Biochemist: What surface does the binder cover on this zinc ribbon domain-containing protein from Oscillospiraceae?

Target: MRILDQAVSGAKQVLDTAGRKTGTAVELSRLKLQLMQLRSQVQSTYERIGTLTYEQQKTGTDNYDLIVICIQEVDELLVEINEINARISEIKDGVVCARCHTVNPAGTAYCKSCGNRLKKSKEKE

Starting binder, a 70-residue minibinder: NSSSSSSAAVSSSERARVRRKLNSAMIDEILAIRKAGGGHLSREAVLRILRAYAKLFESLSDEEMRKILQ

Structural biologist: A largely helical face, where the target's Leu52, Leu66 and Ile69 lie among charged residues: Arg48, Glu55, Asp65, Glu73, Glu76 and Glu80. Every structure and binding outcome here is computed, not measured.

Biochemist: The first trial mutates the binder's arginine 19 to histidine and asparagine 23 to arginine. True or false: predicted binding changes very little.

Structural biologist: False; it deteriorates sharply. In the starting baseline, these first-helix residues form a salt bridge with target Glu76 and pack against Ile69, respectively. The mutant has no reliable placement, so neither change can be singled out.

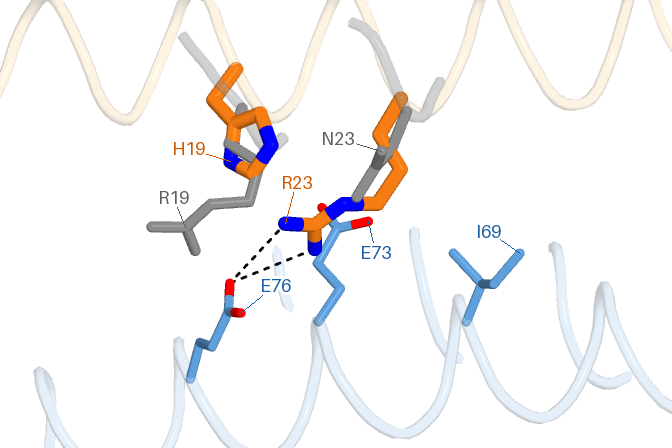
Arginine 19 to histidine and asparagine 23 to arginine near target Ile69, Glu73 and Glu76, with old side chains gray, new ones orange and target residues blue. Only one of the repeated predictions is pictured each time, with dashes for its possible hydrogen bonds; the text follows the consensus of the predictions, so the two can differ.

Biochemist: Does arginine 19 to methionine, with serine 24 to glycine, retain, exceed or fall short of the baseline?

Structural biologist: Its predicted binding falls short. Uncharged Met19 loses the bridge to target Glu76 and only grazes Glu73. Glycine may also loosen the helix.

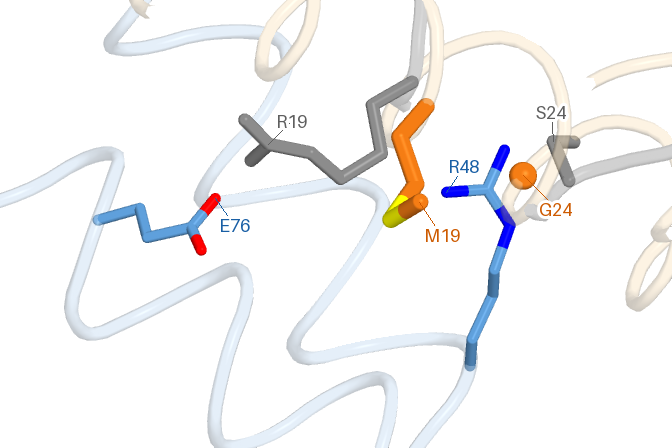
Arginine 19 to methionine and serine 24 to glycine, with target Arg48 and Glu76.

Biochemist: Would serine 13 to alanine and arginine 20 to glutamine hurt binding?

Structural biologist: Yes, they're predicted to hurt badly, leaving no dependable pose. Ser13 only brushes the target, whereas Arg20 bridges Glu76 and Glu80, hydrogen-bonds to Gln41 and packs against Glu73 and Leu77, making its loss the likelier cause.

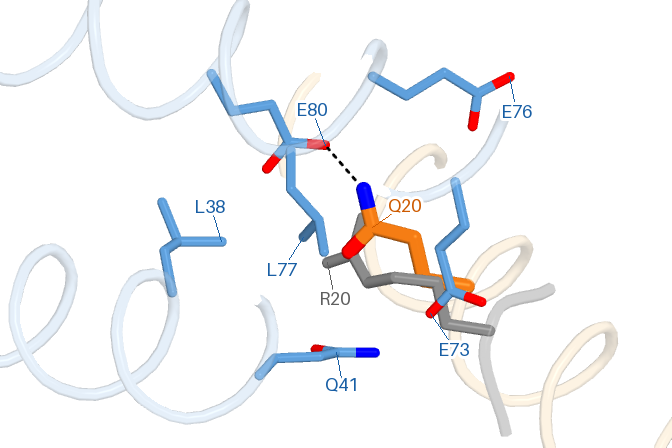
Arginine 20 to glutamine, with target Gln41, Glu73, Glu76, Leu77 and Glu80.

Biochemist: Serine 13 to isoleucine and arginine 43 to lysine: keep or toss?

Structural biologist: Keep; predicted binding improves, making this the baseline. On the second helix, position 43 stays positive and switches its bridge from target Asp65 to Asp62. Ile13 just grazes Glu80. These contacts don't clearly explain the gain.

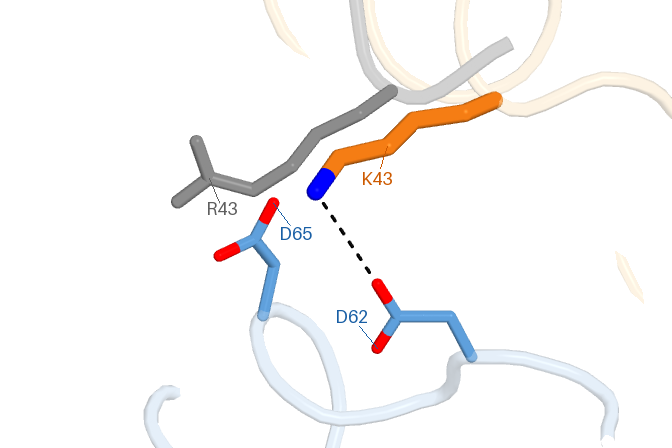
Arginine 43 to lysine, with target Asp62 and Asp65.

Biochemist: What happens with serine 24 to alanine and leucine 31 to histidine?

Structural biologist: Binding likely drops steeply. Position 24 loses a backbone hydrogen bond to target Arg48. His31 gains a hydrogen bond to Glu55 but gives up leucine's light, nonpolar contact with Leu52, perhaps a poor trade.

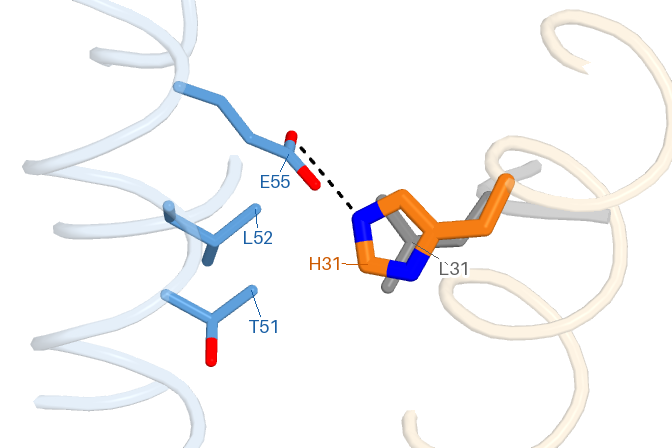
Leucine 31 to histidine, with target Thr51, Leu52 and Glu55.

Biochemist: True or false: arginine 19 to asparagine, with leucine 47 to glutamine, hardly changes binding.

Structural biologist: False; modelled binding deteriorates. Short, neutral Asn19 loses the bridge to target Glu76. Gln47 turns a glancing contact with Asp65 into a hydrogen bond, apparently without compensating.

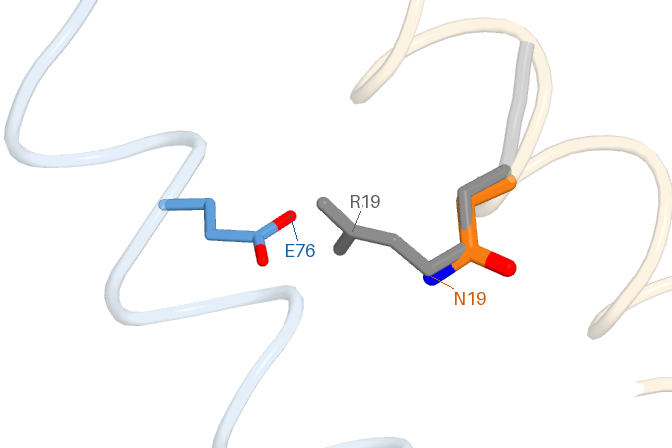
Arginine 19 to asparagine, with target Glu76.

Biochemist: How does aspartate 28 to lysine, with glycine 39 to alanine, compare with the baseline?

Structural biologist: It falls short in the prediction. Asp28 bridges target Arg48, whereas lysine puts like charges together, a plausible penalty. Ala39, in a loop, only brushes Thr61.

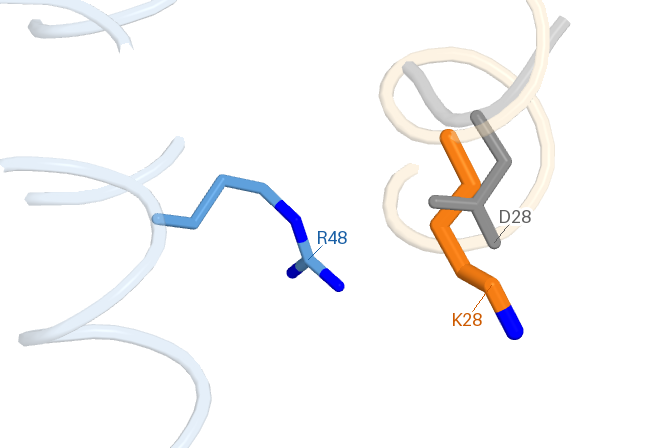
Aspartate 28 to lysine, with target Arg48.

Biochemist: Would arginine 17 to methionine and asparagine 23 to glycine hurt?

Structural biologist: Yes, severely, with no reliable pose predicted. In this baseline Arg17 bridges target Glu80, while Asn23 packs against Ile69 and hydrogen-bonds to Glu73. Either loss could matter.

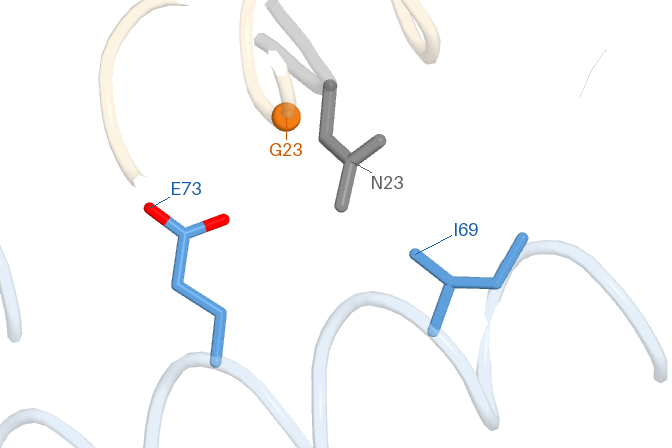
Asparagine 23 to glycine, with target Ile69 and Glu73.

Biochemist: Keep or toss valine 46 to glutamine and leucine 50 to methionine?

Structural biologist: Keep; computed binding improves, so both join the baseline. Val46 has no lasting contact, while Gln46 just reaches target Asp62 and Leu66. Leu50 packs on Ile69, while flexible Met50 brushes Asp65, Leu66 and Ile69. Broader coverage may help.

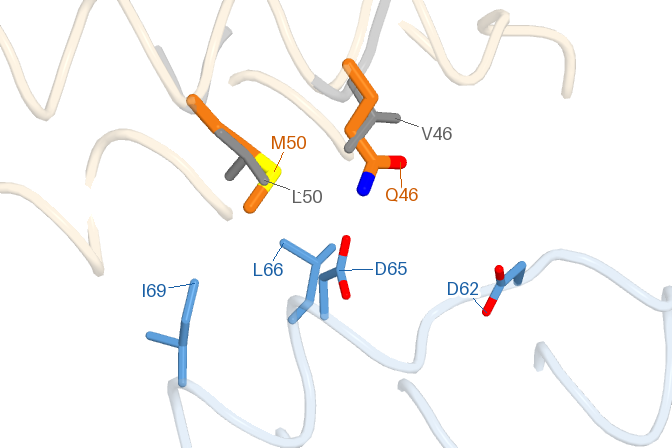
Valine 46 to glutamine and leucine 50 to methionine, with target Asp62, Asp65, Leu66 and Ile69.

Biochemist: What happens with aspartate 28 to proline and methionine 50 to serine?

Structural biologist: Binding likely goes down. The bridge to target Arg48 disappears, and little Ser50 no longer reaches the Ile69 patch. Proline may also distort the first helix.

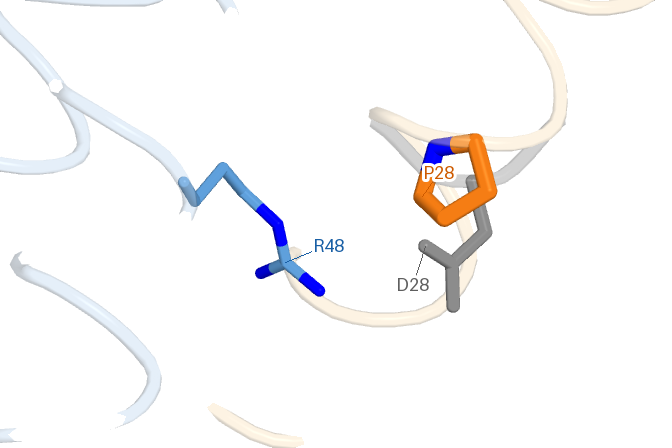
Aspartate 28 to proline, with target Arg48.

Biochemist: True or false: lysine 43 to methionine and glutamine 46 to tyrosine make little difference.

Structural biologist: False; predicted binding worsens. Lys43 here bridges target Asp62 and Asp65, and methionine holds neither. Tyr46 packs against Leu66, but that seemingly cannot replace the charge pairing.

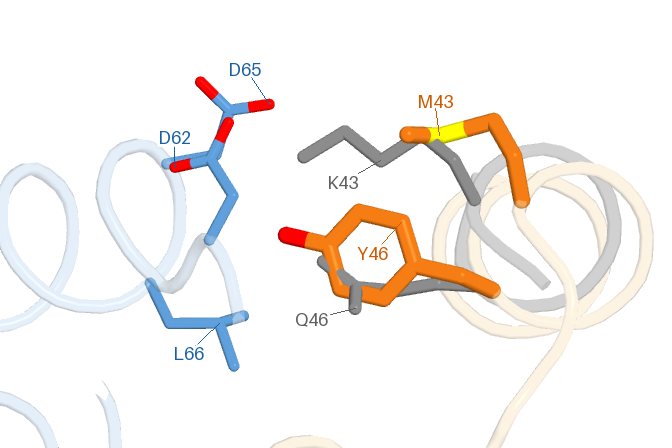
Lysine 43 to methionine and glutamine 46 to tyrosine, with target Asp62, Asp65 and Leu66.

Biochemist: Does alanine 16 to threonine, with leucine 31 to isoleucine, retain, exceed or fall short of baseline binding?

Structural biologist: It's predicted to roughly retain it, and the baseline stands. Position 16 grazes target Glu76 either way. Ile31 touches Leu52 more lightly than leucine does, but stays hydrophobic, which may suffice.

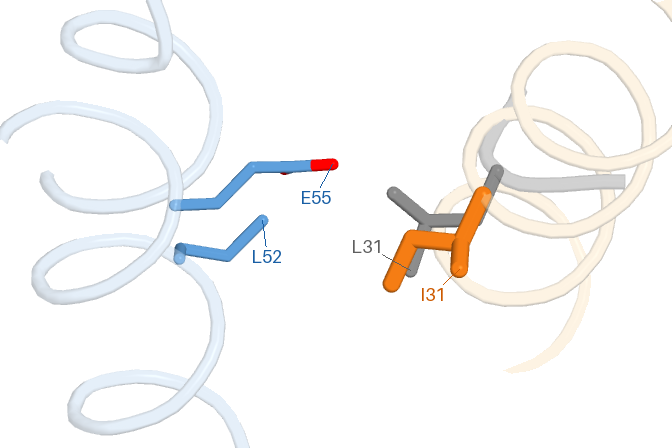
Leucine 31 to isoleucine, with target Leu52 and Glu55.

Biochemist: Would arginine 20 to tyrosine and asparagine 23 to glutamine hurt?

Structural biologist: Yes, they're expected to. Tyr20 packs against target Gln41 and Glu73, giving up arginine's bridges, and Gln23 loses asparagine's snug packing and its hydrogen bond to Glu73. The binder shifts, gaining contacts with Glu80 and Ile84 that apparently don't compensate.

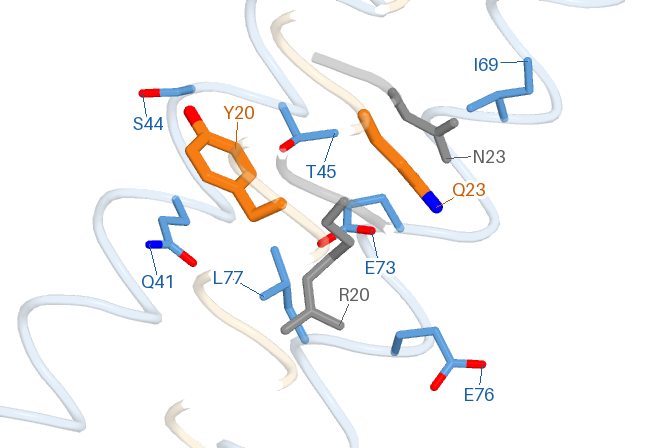
Arginine 20 to tyrosine and asparagine 23 to glutamine, with target Gln41, Ile69, Glu73 and Glu76.

Biochemist: Isoleucine 13 to valine and isoleucine 33 to lysine: keep or toss?

Structural biologist: Either; predicted binding is about the same, so the baseline stays. Smaller Val13 eases away from target Glu80, and position 33 has no steady contact before or after.

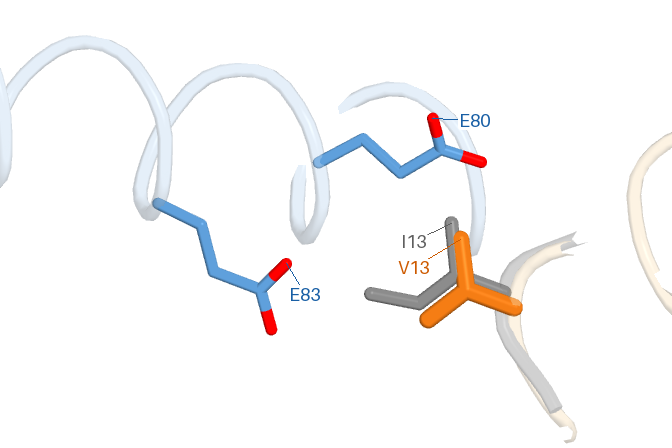
Isoleucine 13 to valine, with target Glu80 and Glu83.

Biochemist: What happens with arginine 20 to tyrosine and leucine 47 to alanine?

Structural biologist: Binding likely goes up, giving a new baseline. Tyr20 trades arginine's bridges for packing on target Gln41 and Glu73 and a backbone hydrogen bond to Glu73. Binder Ser12, Ile13 and Ala16 gain contacts with Glu80, Ile84 and Glu76, respectively. Ala47 drops a faint contact with Asp65. Against the earlier tyrosine trial, this suggests keeping Asn23 matters, though Ala47 could contribute.

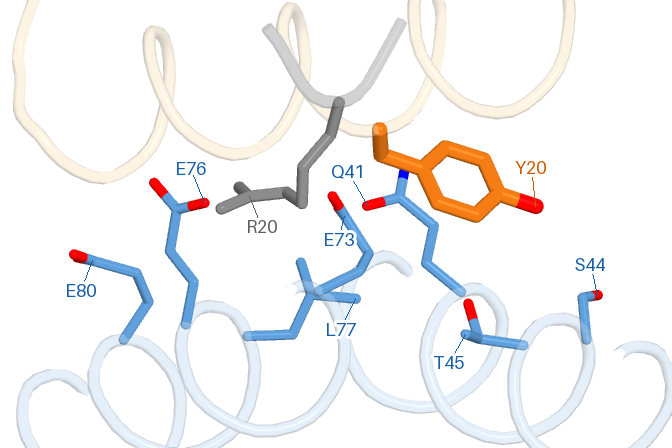
Arginine 20 to tyrosine, with target Gln41, Glu73, Glu76 and Glu80.

Biochemist: True or false: tyrosine 20 to asparagine and leucine 31 to valine change binding very little.

Structural biologist: False; predicted binding plunges. Asn20 still packs on target Glu73 but loses Gln41, and the contacts just gained by binder Ser12, Ile13 and Ala16 vanish. Val31 only skims Leu52. Both smaller side chains may underfill the interface.

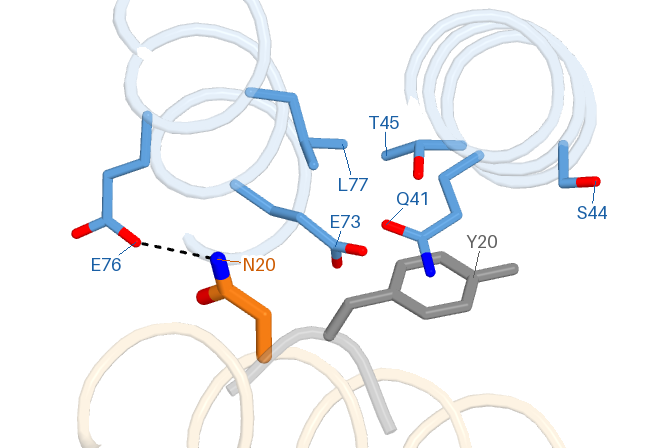
Tyrosine 20 to asparagine, with target Gln41, Glu73 and Glu76.

Biochemist: Which design is best overall?

Structural biologist: The one carrying Ile13, Tyr20, Lys43, Gln46, Ala47 and Met50. Its interface is confidently modelled, and its predicted binding far exceeds the starting design's.

Final binder: NSSSSSSAAVSSIERARVRYKLNSAMIDEILAIRKAGGGHLSKEAQARIMRAYAKLFESLSDEEMRKILQ

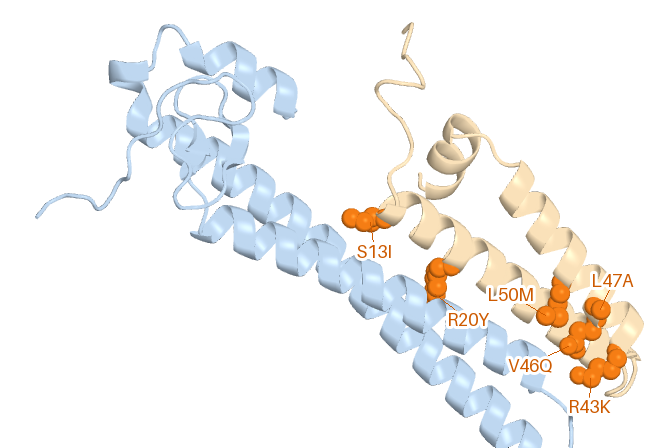
The final complex, with the target pale blue, the binder pale orange and side chains that differ from the start as orange spheres.

Biochemist: So what does this target want?

Structural biologist: The predictions favor complementary charges around a hydrophobic patch. Binder Arg19 pairs with target Glu76, Asp28 with Arg48, Lys43 with Asp62, and Arg34, never varied, with Glu55. Binder Met26, Ile27, Ile30 and Met50 cover target Leu66 and Ile69, while leucine or isoleucine at 31 meets Leu52. Facing Glu73, they favor asparagine at binder position 23 and a large side chain at 20, tyrosine in the best design.

Avoid removing or reversing those charges, replacing Asn23, shrinking positions 20 or 50, or putting histidine or valine at 31. Since the mutations come in pairs, each single-position preference remains an inference.